The target was a DUF6916 domain-containing protein from Methylobacterium, possibly a single domain of a longer chain.

Target sequence: MTLSLGTLSAALFSPLVGEECRLGSPDHTAVAVTLAQCREYPRSTIPGSARTAFSLIFTCPEDTVGGFTGGPCVLTHPTLAEIEPFHVERILAVGYPAGTVALQALFN

Its binding site spread across several β-strands and neighbouring loops, mixing hydrophobic and charged side chains with backbone groups available for hydrogen bonding. The binder was a 91-residue miniprotein.

Starting binder sequence: SSNYKLVAESEIKDGDLILTGELYVDEDDKDDLYYIEVKKEWVTEKGGEVDLQTLYLRKGLKGKSEEELKKIVDDKLKEFLLNLVKPYLNQ

Folding the sequences together gives this model.
Amino acid sequence: MTLSLGTLSAALFSPLVGEECRLGSPDHTAVAVTLAQCREYPRSTIPGSARTAFSLIFTCPEDTVGGFTGGPCVLTHPTLAEIEPFHVERILAVGYPAGTVALQALFN
Amino acid sequence: SSNYKLVAESEIKDGDLILTGELYVDEDDKDDLYYIEVKKEWVTEKGGEVDLQTLYLRKGLKGKSEEELKKIVDDKLKEFLLNLVKPYLNQ
């Protein structure tokens, strides 16, 4: 069963913070990343939505992602059901050690 | 220390929603590094705040014209609107 993007919530991912996952795309081989952060943003929640807005930040060493800057990705982890591809984008790694690449997914 | 210069900007307003995009270049030019700061803000009579702010990494923009850089920011705001403000269209 494939989870749709509208059914995802921070609660699904918060237990996985600190764990290794894989991010793949149609254009790239899956790469190992760490789910470094799962954070809710109640103020960013669309009015009337049942889902609180949240973000995922994945980290990896700087040599892991090549030239990837953003695109649809498939996240996999042994404890997760299949999830529809969702947009992931490289961001500045503010607050992470030197040599860290940060990748973000936002859900509204 | 790094020097960042604003080289393009754009804005989308829809009622009380404001999306702002600002493209900066690292003037050290170590890796042809740019970033786009996108801010999502809700503004009301009682005031409002930026409730989401993200800095997207970009590379390879050296030599682009002001028009090209403006289009990059415009396109990013449109993409941000489609992917974050309207995620339920795909649900």
């Amino acid at each position: 069963m494939t989870l749709s993007l509208g059914t995802l919530s921070a609660a699904l991912f918060s237990p996985l913070v600190g764990e290794e996952c894989r991010l793949g795309s149609p254009d790239h081989t899956a790469v190992a990343v760490t789910l470094a952060q799962c954070r809710e943003y109640p103020r960013s929640t669309i009015p009337g939505s049942a889902r609180t807005a949240f973000s995922l930040i994945f980290t990896c060493p700087e040599d892991t992602v090549g030239g990837f800057t953003g695109g649809p990705c498939v996240l996999t982890h042994p404890t997760l059901a299949e999830i529809e591809p969702f947009h992931v984008e490289r961001i500045l790694a503010v607050g992470y050690p030197a040599g860290t690449v940060a990748l973000q997914a936002l859900f509204n | 220390s790094s020097n960042y210069k604003l080289v393009a900007e754009s804005e989308i307003k829809d009622g009380d929603l404001i999306l702002t995009g600002e493209l900066y270049v690292d003037e050290d030019d170590k890796d042809d590094l740019y970033y786009i700061e996108v801010k999502k803000e809700w503004v009301t009579e009682k005031g409002g705040e930026v409730d989401l702010q993200t800095l997207y990494l970009r590379k390879g923009l050296k030599g682009k014209s002001e028009e090209e850089l403006k289009k990059i920011v415009d396109d990013k705001l449109k993409e941000f609107l489609l992917n974050l403000v309207k995620p339920y269209l795909n649900q």

All structures and binding effects described here were predicted by computation, and none was measured.

In the starting model, the binder's fourth strand paired with the backbone of target Arg90 and Leu92. Its helix lay against target Leu106 and Asn108, while its third strand and the following loop met the target loop running from Tyr41 to Pro47. Each trial applied script-chosen mutations to the working design, meaning the best binder up to that point.

## Trial 1: Position 55

Computed binding went up with p.Leu55Phe, which entered the working design. In the fourth strand, both the old leucine and the new phenylalanine rested against target Leu92 and formed a main-chain hydrogen bond with it. The larger ring may have covered that hydrophobic side chain better, although the unchanged contacts did not establish a cause.

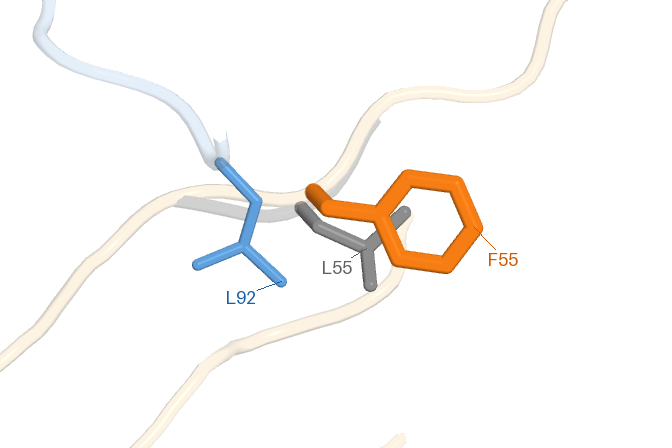
The p.Leu55Phe mutation beside target Leu92, with the old side chain in gray, the new one in orange and the target residue in blue. Throughout, dashed lines are the polar contacts of just the one model drawn; some don't hold up in repeat predictions, and the text doesn't count them.

## Trial 2: Positions 42, 49 and 54

The combination of p.Trp42His, p.Glu49Trp and p.Thr54Tyr scored far below the working design and was discarded. Binder Trp42 had leaned on target Arg43, binder Glu49 had formed a salt bridge with that arginine, and binder Thr54 had hydrogen-bonded to target Gln104. The variant could not be placed reliably. Lost polar contacts or added bulk may have contributed, but the effects could not be separated.

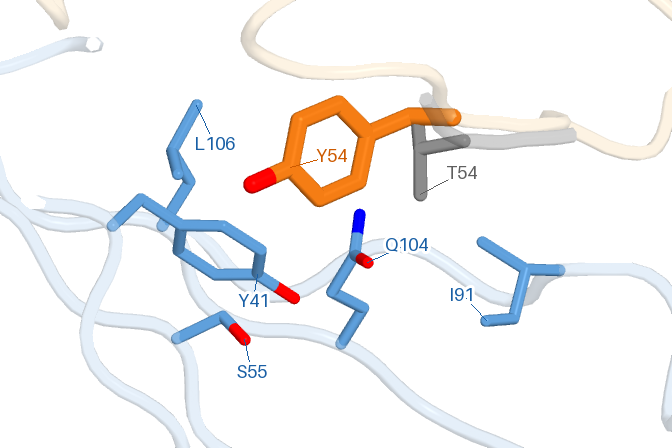
The p.Thr54Tyr mutation among target Tyr41, Ser55, Ile91, Gln104 and Leu106.

## Trial 3: Positions 40, 49 and 84

With p.Lys40Leu, p.Glu49Pro and p.Leu84Gln, the modelled interaction became much weaker, and the working design stood. Binder Lys40 had touched target Ser44, binder Glu49 had paired with target Arg43, and the helix's Leu84 had grazed target Ile46 and Asn108. No dependable complex emerged. Proline restricts a loop's backbone and the other mutations changed polarity, so several causes were plausible.

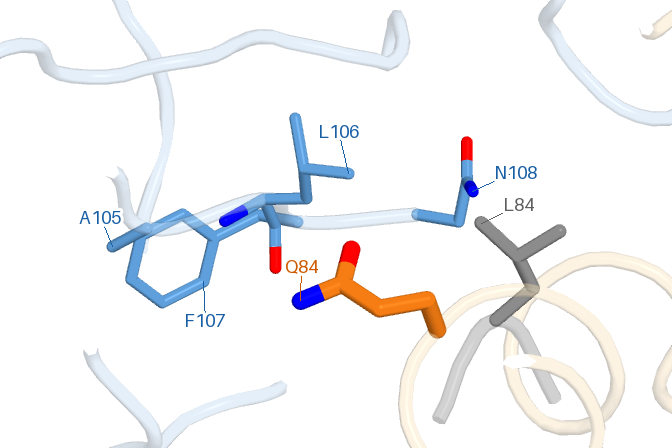
The p.Leu84Gln mutation, overlaid on the earlier pose, near target Ala105, Leu106, Phe107 and Asn108.

## Trial 4: Position 51

On its own, p.Asp51Glu sent computed binding sharply down and was not kept. This binder loop aspartate had only brushed target Tyr41, Arg43 and Ser44, yet the variant's binding mode was uncertain. Glutamate retains the charge and adds one methylene group, which suggested that reach or local loop geometry mattered more than the light contacts implied.

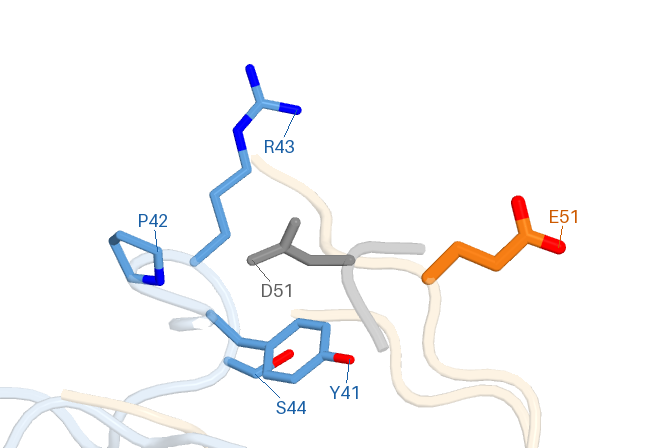
The p.Asp51Glu mutation on the earlier pose, beside target Tyr41, Pro42, Arg43 and Ser44.

## Trial 5: Positions 49, 51 and 52

A variant carrying p.Glu49His, p.Asp51Ser and p.Leu52Ala scored far below the working design and was set aside. It lacked the acidic loop side chains near target Arg43, as well as the fourth-strand leucine that had rested on target Tyr41. Charge complementarity and hydrophobic cover may both have suffered, although there was no trustworthy arrangement in which to check.

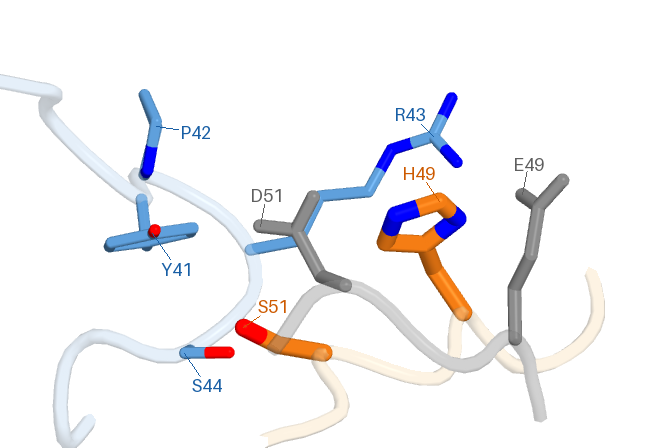
The p.Glu49His and p.Asp51Ser mutations on the earlier pose, with target Tyr41 through Ser44.

## Trial 6: Positions 49 and 84

Together, p.Glu49Gln and p.Leu84Val made the modelled interaction stronger, and both were carried forward. Binder Gln49 lay against target Arg43 without the former salt bridge. In the helix, Val84 contacted target Leu106 and hydrogen-bonded through its backbone to target Asn108, whereas leucine had made only glancing contacts.

The binder also shifted. Its Asn83, Tyr88 and Leu89 gained contact with target His87, Leu5 and Ile46, respectively, while its Trp42 left target Arg43 and its Leu57 lost the main-chain bond to target Arg90. The smaller valine may have let the helix settle differently, but neither mutation was tested alone.

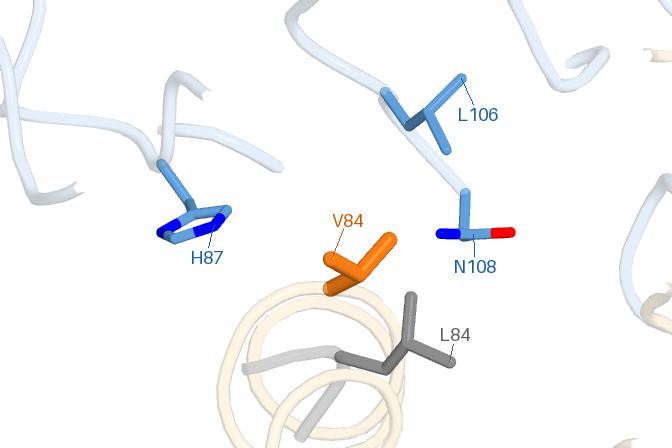
The p.Leu84Val mutation near target His87, Leu106 and Asn108, with the old binder laid onto the new pose.

## Trial 7: Positions 58, 83 and 89

Computed binding went down steeply after p.Arg58Lys, p.Asn83Asp and p.Leu89Val, so none was retained. Binder Arg58 had skimmed target Glu89, while the helix's Asn83 and Leu89 had met target His87 and Ile46. Altering those newly gained helix contacts may have been costly, but the variant's position was too uncertain to tell.

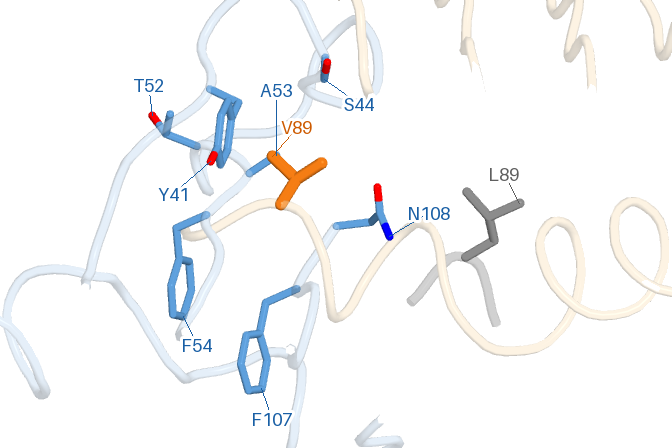
The p.Leu89Val mutation on the earlier pose, amid target residues including Tyr41, Ser44, Phe54 and Phe107.

## Trial 8: Positions 55, 57 and 84

The mutations p.Phe55Pro, p.Leu57Asp and p.Val84Asp greatly weakened the modelled interaction and were dropped. Binder Phe55 and Leu57 had covered target Leu92, and binder Val84 had sat against target Leu106. No reliable pose remained. Proline lacks the amide hydrogen used in strand pairing, and aspartate is costly to bury against leucine, so any of the three could have contributed.

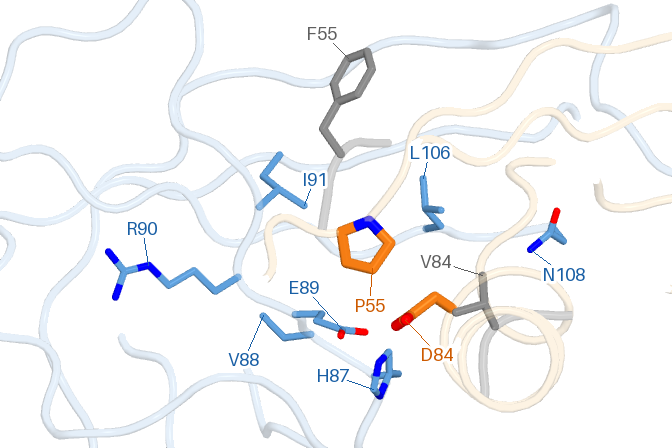
The p.Phe55Pro and p.Val84Asp mutations on the earlier pose, with target His87 through Ile91, Leu106 and Asn108.

## Trial 9: Positions 6 and 78

With p.Leu6Lys and p.Lys78Glu, the binder scored far below the working design, which stayed in place. Neither its first-strand Leu6 nor its helical Lys78 had touched the target consistently, and the variant had no well-defined placement. Contacts did not explain the result; an effect on the binder's own fold was one possibility.

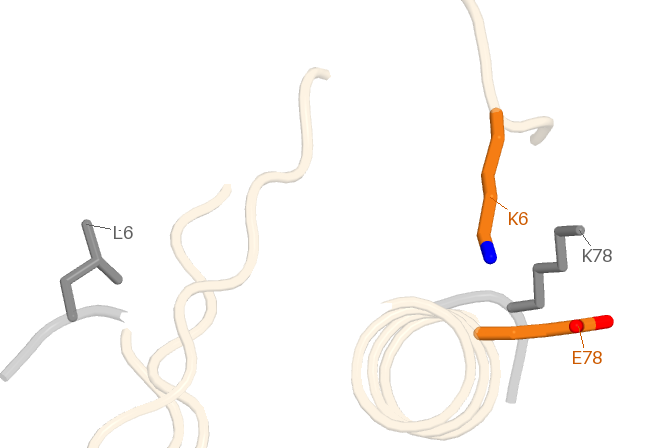
The p.Leu6Lys and p.Lys78Glu mutations on the earlier pose, with no target residue near enough to draw.

## Trial 10: Position 53

The single mutation p.Gln53Glu brought computed binding far down and was rejected. In the fourth strand, Gln53 had made only slight contact with target Gln104, and the variant could not be positioned with confidence. Because the two side chains are similar in shape, the added charge or the missing hydrogen-bond donor was the likelier cause.

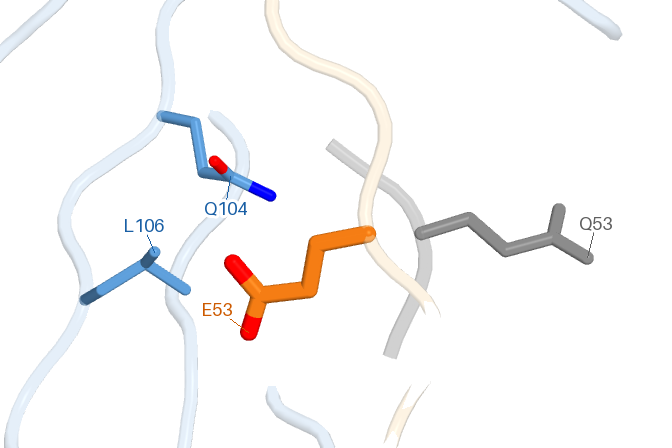
The p.Gln53Glu mutation on the earlier pose, near target Gln104 and Leu106.

## Trial 11: Positions 55 and 56

Pairing p.Phe55His with p.Tyr56Ala left the modelled interaction much weaker, and neither was kept. Binder His55 touched target Ile91, replacing phenylalanine's packing and main-chain bond with target Leu92. Binder Ala56 only grazed target Glu89 and Arg90, whereas tyrosine had lain across target Glu89 and Ile91. Together, the mutations appeared to erode both strand pairing and hydrophobic cover.

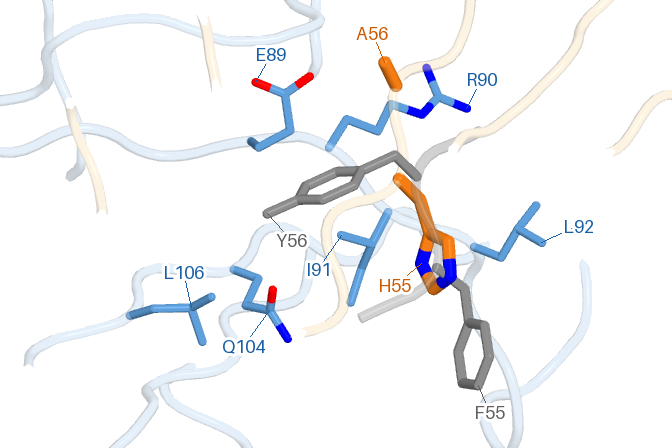
The p.Phe55His and p.Tyr56Ala mutations with target Glu89 through Leu92, Gln104 and Leu106.

## Trial 12: Positions 51 and 58

After p.Asp51Gly and p.Arg58Val, computed binding went down heavily, leaving the working design unchanged. By this stage binder Asp51 had nestled against target Tyr41 and Arg43, with hydrogen bonds to the backbone of target Arg43 and Ser44 and to the serine's side chain. Binder Arg58 had scarcely reached target Glu89. The variant gave no convincing complex. Losing the aspartate's network was a plausible reason, though valine's share was unknown.

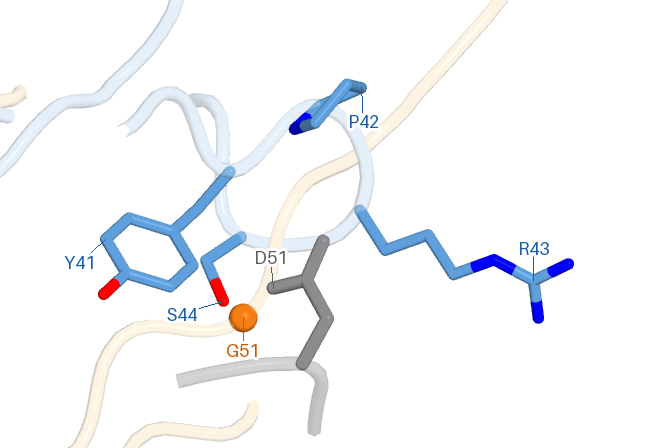
The p.Asp51Gly mutation on the earlier pose, facing target Tyr41 through Ser44.

## Trial 13: Positions 40 and 57

The variant with p.Lys40Gln and p.Leu57Tyr scored above the working design and replaced it. In the third strand, Gln40 preserved lysine's hydrogen bonds to target Ser44 and Asn108 and also engaged that serine through its own backbone. Binder Tyr57 kept leucine's contacts with target Arg90 and Leu92, reached target Ile91, and restored main-chain pairing with Arg90. Either the broader aromatic cover or the fuller hydrogen bonding could have helped.

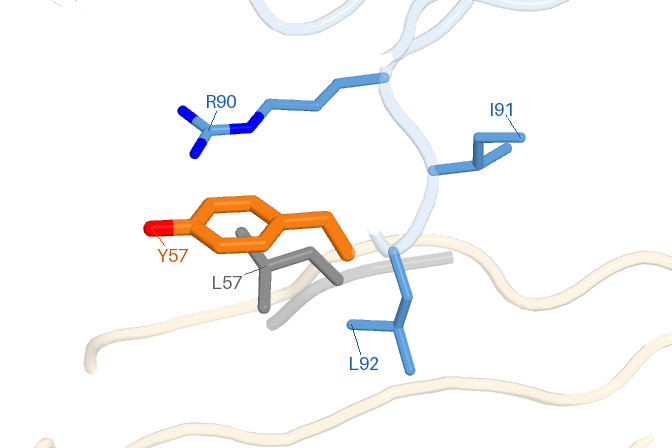
The p.Leu57Tyr mutation against target Arg90, Ile91 and Leu92.

## Trial 14: Positions 11, 49 and 80

With p.Glu11Lys, p.Gln49Glu and p.Phe80Tyr, computed binding went up, and all three joined the working design. Binder position 11 had no lasting target contact before or after. The restored Glu49 only brushed target Arg43, which glutamine had touched and hydrogen-bonded, and the helix's Tyr80 met target Leu106 as phenylalanine had. These contacts left the gain unexplained.

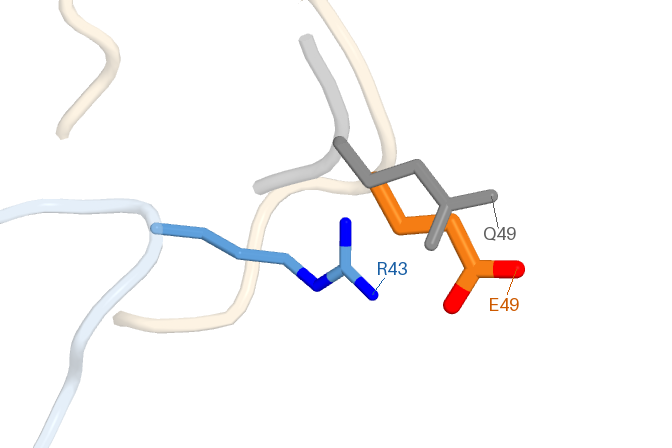
The p.Gln49Glu mutation beside target Arg43.

## Trial 15: Positions 44 and 56

Introducing p.Thr44Ser and p.Tyr56Val made the modelled interaction far weaker, and both were discarded. The binder's loop serine lost threonine's contact with target Pro47. Binder Val56 still touched target Glu89 but no longer reached Ile91. A new contact between binder Thr54 and target Leu106 apparently did not make up for the smaller side chains.

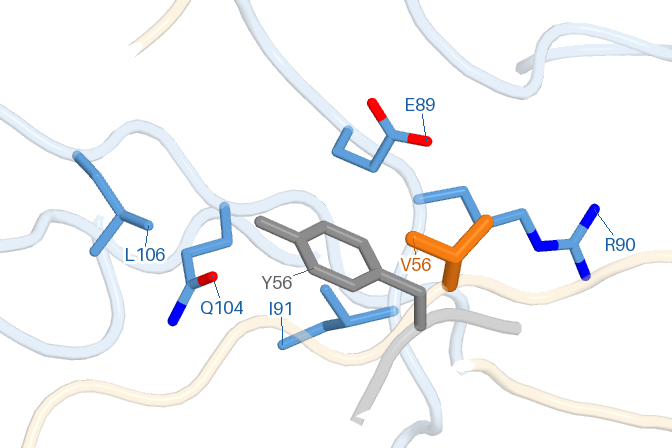
The p.Tyr56Val mutation with target Glu89, Arg90, Ile91, Gln104 and Leu106.

## Trial 16: Position 83

The p.Asn83His variant scored about level with the working design and was not adopted. In the helix, histidine rested against target His87 just as asparagine had, suggesting that either polar side chain was tolerated. Binder Gln91 lost its packing and hydrogen bond with target Gly6, at no evident net cost.

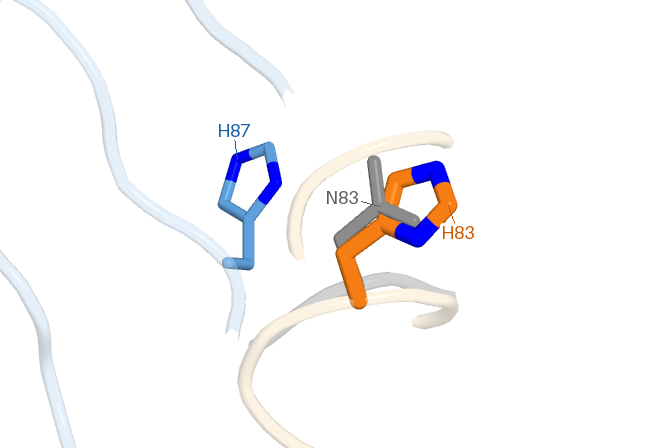
The p.Asn83His mutation beside target His87.

## The final design and what the predictions favored

The best design came from trial 14. It scored far above the start, had a confidently predicted interface, and carried p.Glu11Lys, p.Lys40Gln, p.Leu55Phe, p.Leu57Tyr, p.Phe80Tyr and p.Leu84Val.

Final binder sequence: SSNYKLVAESKIKDGDLILTGELYVDEDDKDDLYYIEVKQEWVTEKGGEVDLQTFYYRKGLKGKSEEELKKIVDDKLKEYLLNVVKPYLNQ

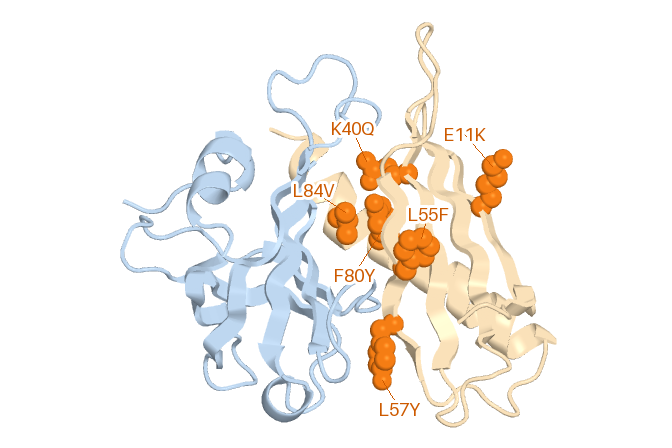
The final complex, with the target in pale blue, the binder in pale orange and side chains that differ from the start as orange spheres.

The predictions favored a binder strand paired with the backbone of target Arg90 and Leu92, with aromatic side chains at binder positions 55 to 57 covering target Ile91 and Leu92. Only Phe55 was shown to raise computed binding by itself. Nearby, binder Arg58 and Lys76 formed salt bridges with target Glu89, and binder Thr54 hydrogen-bonded to target Gln104.

Against the target's Tyr41 to Pro47 loop, the models favored the short carboxylate of binder Asp51, accompanied by hydrogen bonding from Gln40 and packing from Trp42, Thr44 and Leu52. Binder position 49 accommodated glutamate or glutamine. On the helix, the favored arrangement set an aromatic residue at 80 and a compact hydrophobic one at 84 against target Leu106, with binder Tyr88 and Leu89 extending the interface.

The clearest things to avoid were glutamates at binder positions 51 and 53, each of which sharply lowered computed binding alone. Combined mutations also argued, less directly, against shrinking Tyr56, putting proline in the pairing strand, placing charges against the target's leucines, or assuming that residues outside the interface could be changed freely.